User: A tryptophan sits on a helix at the site I'm studying on ribosomal RNA large subunit methyltransferase H from Coxiella burnetii. What does this surface want from a 67-residue minibinder?

Target: MKINVVAVGKRLPAWIKAGFQSYADRLPRDFDLNLIEIAAFKRSKGADLKKIMLQESQQLIDAVPKESEIIVLDRLGEEVDTPTLAQKLSQWRHENRSISLLIGGPEGLSATCIDKARWVWSLSALTLPHALARVIVAEQIYRAWSIITNHPYHR

Starting binder: SFDEADLSPEARAALRRFLADPERWFREHGLPVSEELIAQFVEIVEEAYEAGELNEEFLREFFGLPQ

Here is the predicted structure of the unmutated complex.
Amino acid sequence: MKINVVAVGKRLPAWIKAGFQSYADRLPRDFDLNLIEIAAFKRSKGADLKKIMLQESQQLIDAVPKESEIIVLDRLGEEVDTPTLAQKLSQWRHENRSISLLIGGPEGLSATCIDKARWVWSLSALTLPHALARVIVAEQIYRAWSIITNHPYHR
Amino acid sequence: SFDEADLSPEARAALRRFLADPERWFREHGLPVSEELIAQFVEIVEEAYEAGELNEEFLREFFGLPQ
């Protein structure tokens, strides 16, 4: 099973990628977690933020590998506990499906991205620091894997 | 070298609030209260301090402060 986190934000501080990779490196090859970074558009003074959000959303969609199921991270999505996340990941692995989880920039994701999603996931109902979301997602996926495999980490 | 007085009021306040109670910071942001994730975030800040990289730019990125 391949899980791709497709996130807006390229050339971020090294600790963000290192944080993500620390969890990805602990996962086995048959539960493969990857990061695909999309270049963020510049938010100059007076920039049309809605247009930027639409452009970033299209770039996220375009980066999704063929035959990959789209999941989106959105604050208005479904909040789940770790056992529920583990059940979803187990189901997708059983279906032999690749998963691509989209994380937008500060303005979020377009309605088109959300409409393409098989599932809309919320880490928090509150606004999150966007660069950190990918690190939190990686930890949550690793924790869910530890439940699936009964690894001590989840306890 | 790191001098807290060189930080903006926003960055200084965010850093102080986070370091005072990182678990509360996670709860206030609606984040999963995971001991390992919280420890990792604290470690990131500590490593940046030791490397001389804990500055305004780092803190604005880390805390998602507007620019």
């Amino acid at each position: 099973m391949k899980i791709n986190v497709v996130a807006v934000g390229k050339r971020l501080p090294a600790w963000i990628k290192a944080g993500f990779q620390s969890y990805a490196d602990r996962l086995p090859r048959d539960f493969d977690l990857n990061l695909i970074e999309i270049a963020a558009f510049k938010r100059s003074k007076g920039a049309d933020l809605k247009k930027i959000m639409l452009q970033e959303s299209q770039q996220l969609i375009d980066a999704v590998p063929k035959e990959s199921e789209i999941i989106v991270l959105d604050r208005l999505g479904e909040e789940v506990d770790t056992p529920t996340l583990a059940q979803k990941l187990s189901q997708w692995r059983h279906e032999n499906r690749s998963i691509s989880l989209l994380i937008g920039g500060p303005e979020g994701l377009s309605a088109t991205c959300i409409d393409k999603a098989r599932w809309v996931w919320s880490l928090s109902a509150l606004t999150l620091p966007h660069a950190l979301a990918r690190v939190i997602v990686a930890e949550q996926i690793y924790r869910a894997w530890s439940i699936i495999t009964n690894h001590p980490y989840h306890r | 070298s790191f001098d807290e007085a060189d930080l903006s009021p926003e960055a200084r306040a965010a850093l102080r609030r986070f370091l005072a109670d990182p678990e509360r910071w996670f709860r206030e942001h609606g984040l999963p209260v995971s001991e390992e994730l919280i420890a990792q975030f604290v470690e990131i800040v500590e490593e940046a301090y030791e490397a001389g990289e804990l500055n305004e730019e780092f803190l604005r990125e880390f805390f998602g402060l507007p620019q």

Advisor: The structures are computed, and every effect on binding is a prediction from the modelled interface, not a measurement. That tryptophan, target W15, meets binder I44, F58 and F62. Binder L37 and F41 rest against the target helix carrying L132 and I136, while binder E36 and Q40 make polar contacts around target Y23 and R26.

User: With the start as the running best, evaluate Q to F at position 40 plus I to E at position 44.

Advisor: This candidate probably matches the running best, so neither swap is kept. Binder Q40 hydrogen-bonds to target S22 and Y23, whereas F40 lies against target W15, G19 and V135. Binder E44 still touches W15, but puts a charge where a hydrophobic side chain was. A gain and a loss may cancel, or both swaps may be neutral.

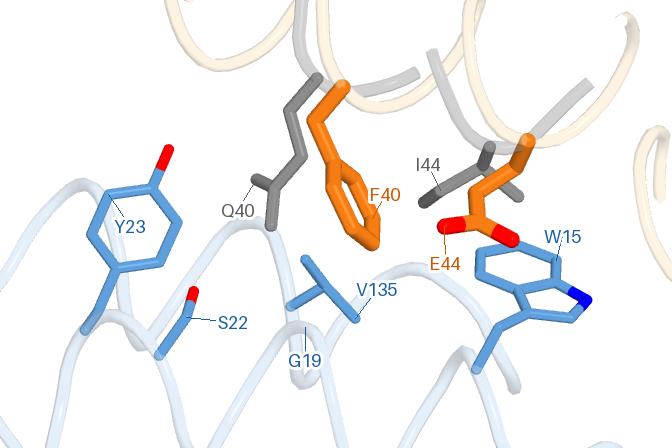
Q to F at position 40 and I to E at position 44 near target W15, G19 and Y23, with old side chains gray, new ones orange and target residues blue. Throughout, dashed lines are the polar contacts of just the one model drawn; a bond that most other predictions lack is treated as absent in the text.

User: Should I prioritize E to K at position 28, L to Y at position 31 and Q to E at position 40?

Advisor: No, predicted binding falls. Binder E28 only grazes target L126, L31 nestles against target L128 and I136, and Q40 supplies hydrogen bonds. The new side chains cannot be placed reliably, so contacts don't reveal which swap costs most.

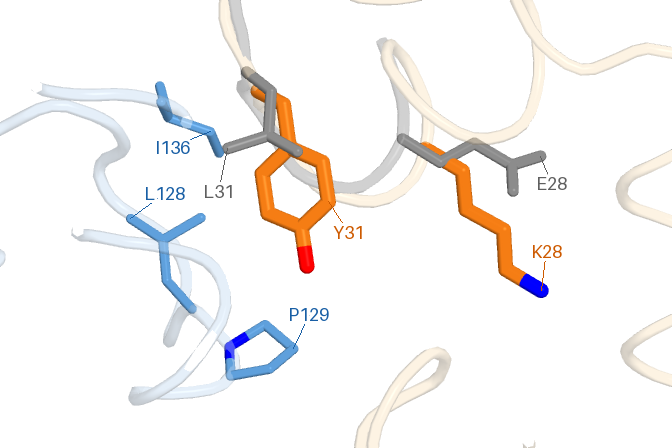
L to Y at position 31 and E to K at position 28, with target L128, P129 and I136.

User: Does P to A at position 32 weaken binding?

Advisor: No, modelled binding looks unaffected, and the running best stays. The binder's loop proline touches target I136 and Q140, while alanine finds no lasting partner. New contacts may compensate: binder W25 reaches target P129 and L132, and binder H29 reaches target L128.

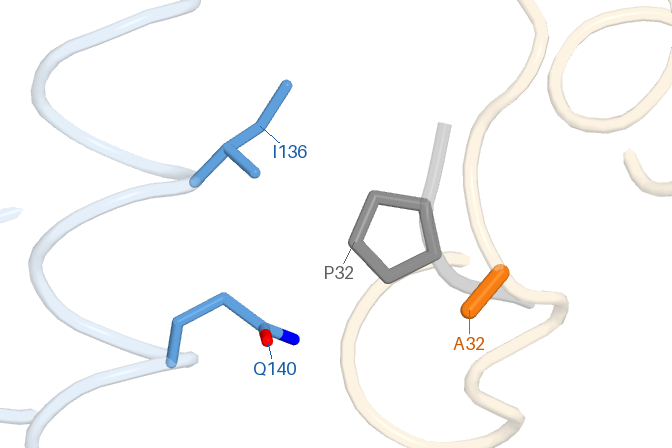
P to A at position 32, with target I136 and Q140.

User: How does L to F at position 31 compare with the running best?

Advisor: It probably performs alike, so leucine stays. The ring keeps leucine's contacts with target L128 and I136 and adds S124 and P129. There seems to be room for a larger hydrophobic residue, with no evident reward for filling it.

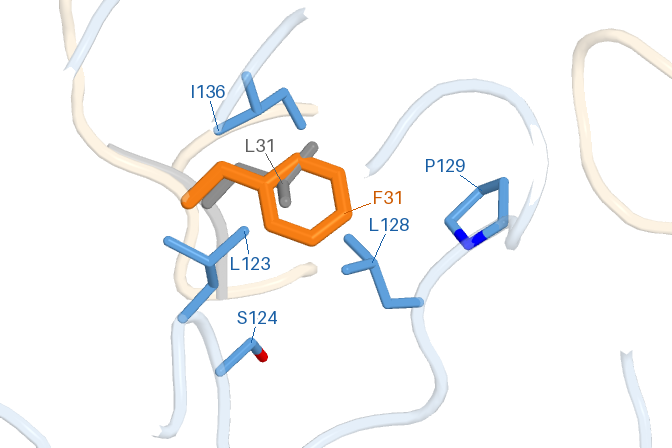
L to F at position 31, with target S124, L128, P129 and I136.

User: Should I prioritize E to M at position 36 with F to D at position 62?

Advisor: There is no particular reason to, as predicted binding is unchanged. Methionine gives up the salt bridge to target R26 but lies along target Y23, R26 and Y153, perhaps replacing charge pairing with packing. Binder D62 loses the ring's contact with target W15 and only skims the surface nearby. Neither is carried forward.

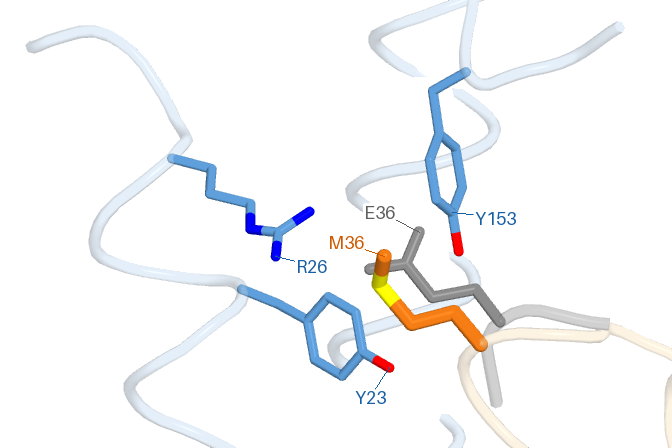
E to M at position 36, with target Y23, R26 and Y153.

User: Does E to P at position 36 weaken binding?

Advisor: No, it looks unaffected in the prediction, and glutamate stays. Proline still touches target Y153 but loses the hydrogen bond to it and the salt bridge to target R26, suggesting that both are dispensable here. Position 36 is near the start of the binder's third helix, where proline is generally easier to accommodate.

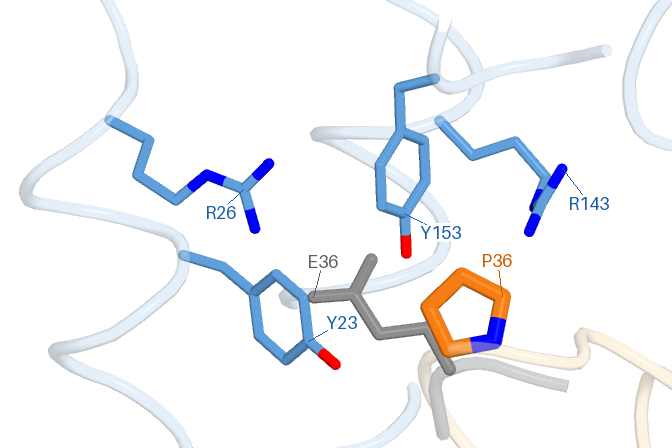
E to P at position 36, with target Y23, R26 and Y153.

User: Evaluate E to L at position 61.

Advisor: It probably outperforms the running best, and takes its place. On the binder's fourth helix, glutamate meets only target P13. Leucine keeps that contact and extends to target W15, I16 and A131. This patch is nonpolar, which likely explains why leucine suits it better than a carboxylate that prefers water.

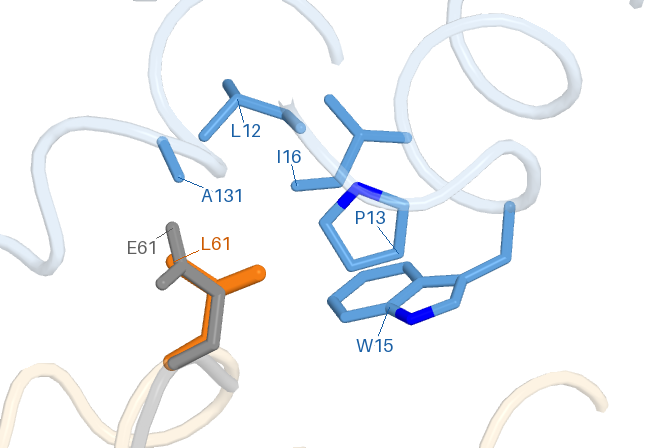
E to L at position 61, with target P13, W15, I16 and A131.

User: Is E to L at position 36, Q to L at position 40 and F to R at position 41 a candidate to prioritize?

Advisor: No, computed binding drops sharply, and no dependable pose emerges. The swaps remove the side chains that bond to target R26, G19, S22 and Y23, along with the ring resting on target L132 and I136. Putting charged arginine against that hydrophobic pair is a plausible cause, but it isn't tested alone.

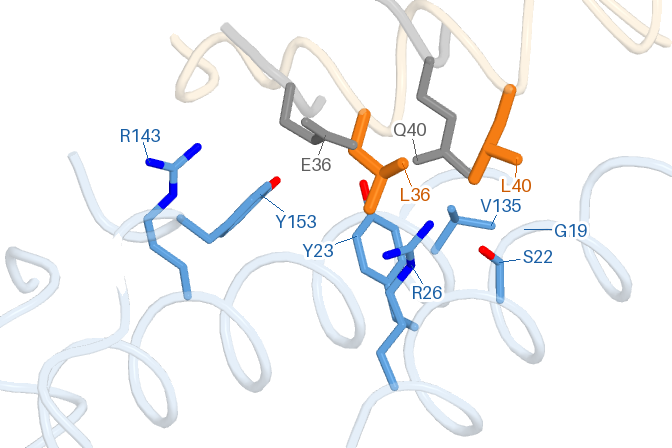
Q to L at position 40 and E to L at position 36, with target G19, S22, Y23 and R26.

User: Does W to Y at position 25 with E to R at position 43 weaken binding?

Advisor: No, expected binding is about the same, so the running best stands. Binder W25, on the second helix, touches target P129, and the smaller tyrosine loses that contact at little apparent cost. Position 43 has no stable target partner with either charge.

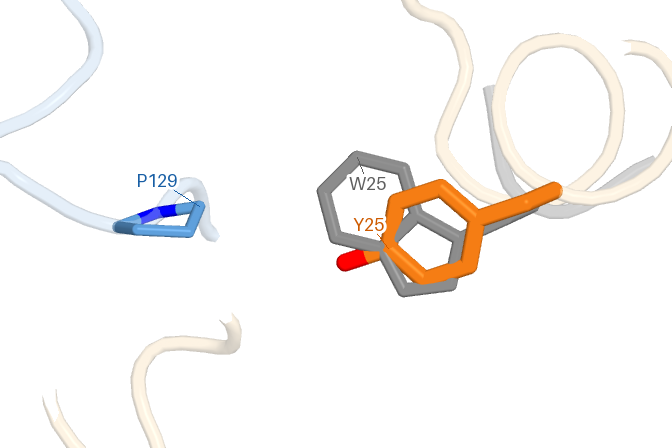
W to Y at position 25, with target P129.

User: Evaluate F to Y at position 58 together with F to Q at position 62.

Advisor: This candidate probably underperforms the running best by a wide margin. Both binder phenylalanines lean on target W15, and F62 also meets target L132. Their replacements have no trustworthy placement. Making this cluster more polar may be the problem, although aspartate at 62 is tolerated in an earlier candidate, so losing that ring isn't a sufficient explanation.

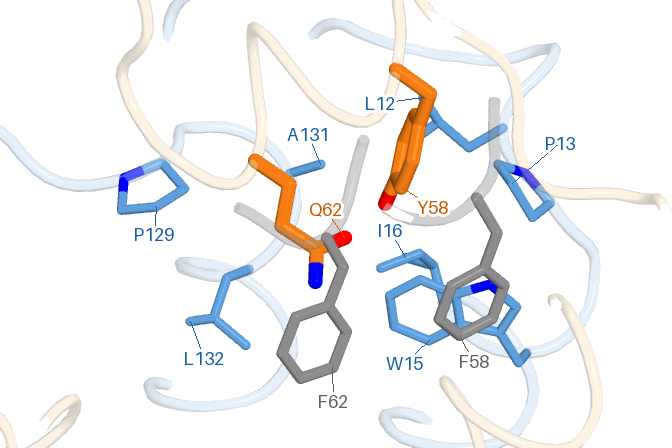
F to Q at position 62 and F to Y at position 58, with target P13, W15 and L132.

User: Should I prioritize F to V at position 41 with F to I at position 63?

Advisor: No, deprioritize it, because modelled binding falls. Valine keeps target L132 but no longer reaches target I136, while either residue at 63 only brushes target P129. Binder L61 also loses target P13, I16 and A131, though binder W25, F58 and F62 gain contacts. The large rings may help seat the fourth helix, but their effects aren't separated.

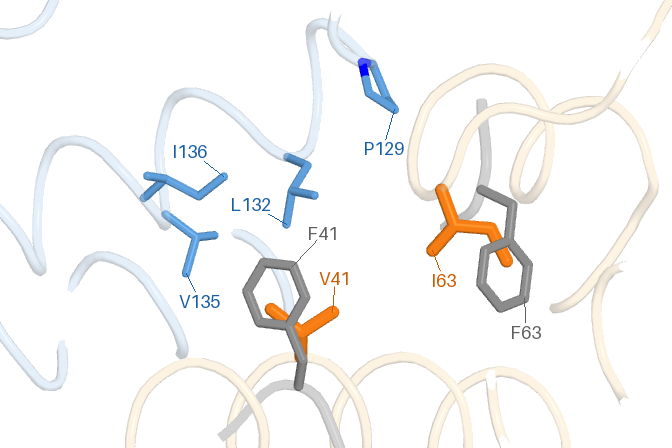
F to V at position 41 and F to I at position 63, with target P129, L132 and I136.

User: Does P to N at position 32 with Q to F at position 40 weaken binding?

Advisor: No, it is predicted to strengthen it greatly, and both swaps join L61 in the running best. Binder N32 makes a backbone hydrogen bond with target Q140, which proline merely touches. Binder F40 trades glutamine's hydrogen bonds for contact with target W15 and G19, where glycine's lack of a side chain plausibly leaves room for a ring.

Elsewhere, binder L31 gains target L123, binder S34 switches its hydrogen bond from target R143 to Y153, and binder F58 leaves W15. F40 also appears in the neutral first candidate, so the credit belongs to this pair in this background.

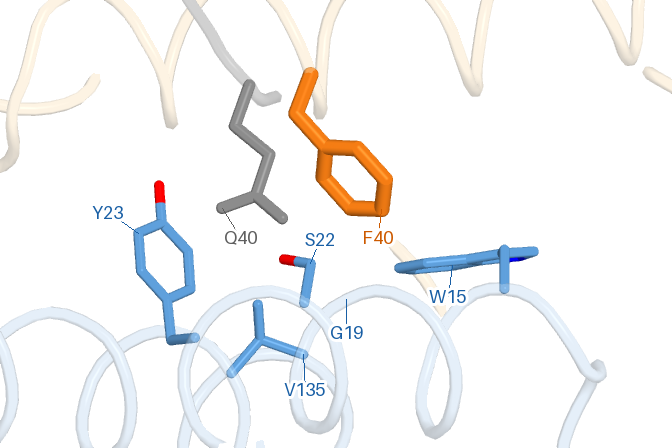
Q to F at position 40, with target W15, G19, S22 and Y23.

User: How does L to I at position 31 plus E to F at position 36 compare?

Advisor: It probably falls far below the running best. Isoleucine holds target L128 and I136 but loses L123. Phenylalanine touches target Y153, giving up the hydrogen bond to target Y23 and the salt bridge to R26. Since earlier candidates tolerate losing that bridge, the bulky ring or isoleucine's branching near the backbone may be responsible, or E36 may matter more now.

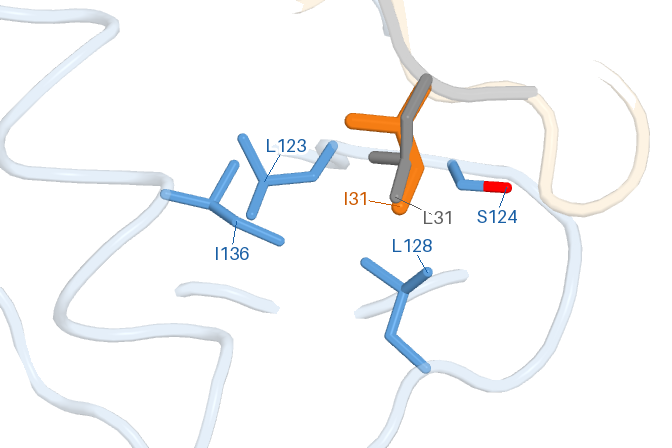
L to I at position 31, with target L123, L128 and I136.

User: Should I prioritize H to Q at position 29?

Advisor: Not particularly, since computed binding holds level, and the running best is unchanged. The backbone hydrogen bond with target S124 survives, as a main-chain interaction often can. Histidine's contact with target L128 goes, as does binder W25's with target P129, apparently at little cost.

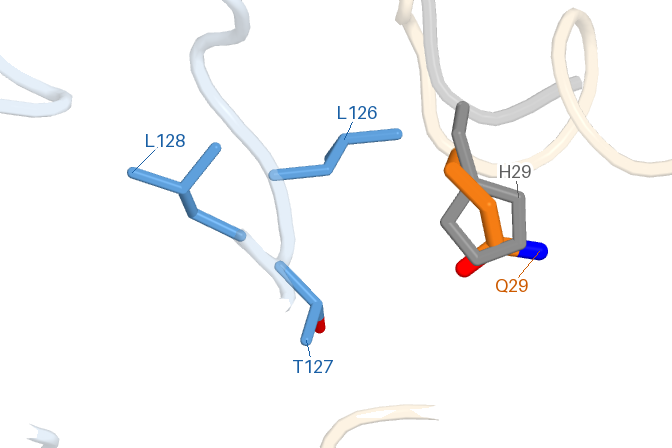
H to Q at position 29, with target L126, T127 and L128.

User: Does combining W to Y at position 25, H to Q at position 29 and E to R at position 43 weaken binding?

Advisor: No, predicted binding strengthens, and this becomes the running best. Binder Q29 keeps the bond to target S124 and lies against target T127 instead of L128. Y25 loses target P129, and R43 still has no firm partner. Binder L31 shifts from target L128 to S124, and binder L37 gains target V135. These swaps look neutral in earlier candidates, so they may act together or depend on the background. The contacts don't settle it.

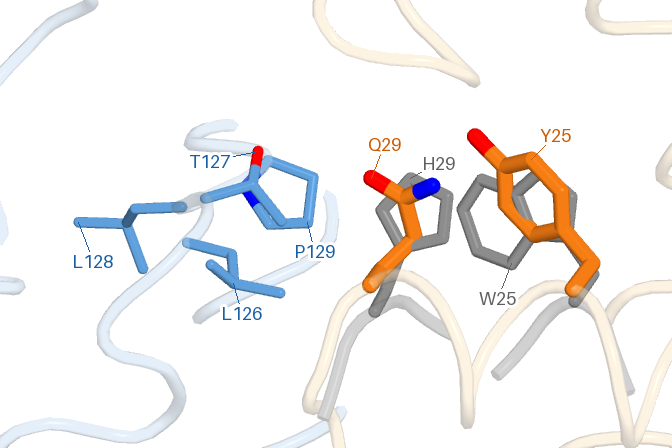
H to Q at position 29 and W to Y at position 25, with target T127, L128 and P129.

User: Evaluate Q to A at position 29 with L to A at position 31.

Advisor: It probably underperforms the running best and is dropped. Binder A29 retains the backbone bond with target S124 but loses T127. Binder A31 touches only target L128, where leucine spans L123, S124 and P129. Methyl groups likely cover too little of this target loop.

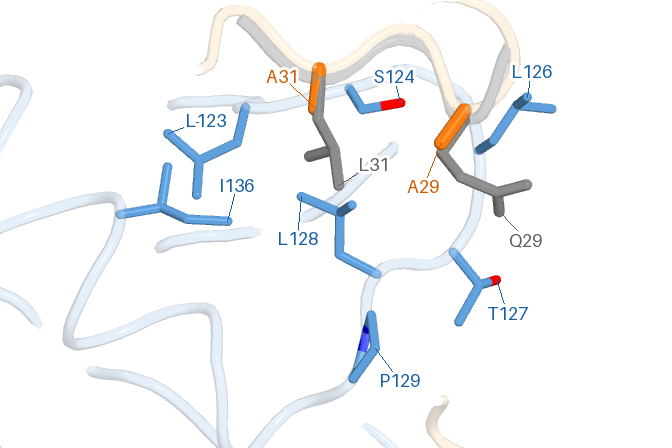
L to A at position 31 and Q to A at position 29, with target L123, S124, T127, L128 and P129.

User: Which design is best overall?

Advisor: The one carrying Y25, Q29, N32, F40, R43 and L61. It is predicted to bind far better than the start, with a confidently modelled interface.

Final binder: SFDEADLSPEARAALRRFLADPERYFREQGLNVSEELIAFFVRIVEEAYEAGELNEEFLRLFFGLPQ

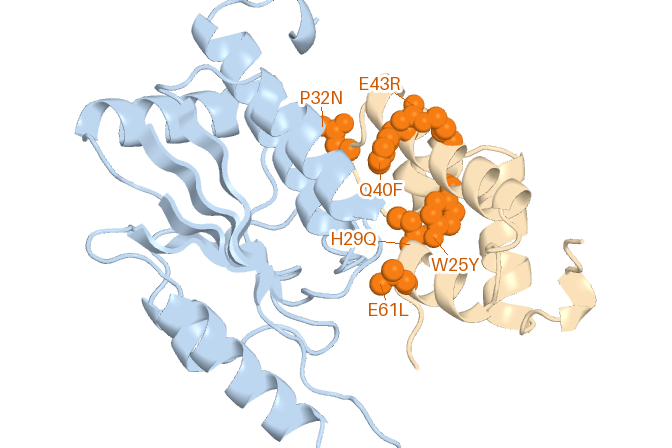
The whole final complex, with the target pale blue, the binder pale orange and side chains that differ from the start as orange spheres.

User: So what does this target want from a binder?

Advisor: The predictions favor hydrophobic cover around target W15, supplied by binder F40, F41, I44 and F62, with leucine at 61 against target P13 and A131. That leucine is the only gain traced to a single swap. Binder V33, L37 and F41 extend the nonpolar surface over target L132, V135 and I136.

Along the target loop from L123 to P129, they favor a sizeable hydrophobic residue at binder position 31, with leucine retained and phenylalanine tolerated. Polar contacts complete the interface: backbone bonds from binder Q29 and N32 to target S124 and Q140, binder S34 with target E139, and binder E36 with target Y23 and R26, though E36 looks replaceable in the starting design.

They disfavor candidates that put a charged or small residue at 41, make 58 and 62 more polar together, trim 29 and 31 to alanine, or combine tyrosine or isoleucine at 31 with the other swaps tried alongside them. Each of those cautions comes from grouped swaps, so it applies most firmly to the combination.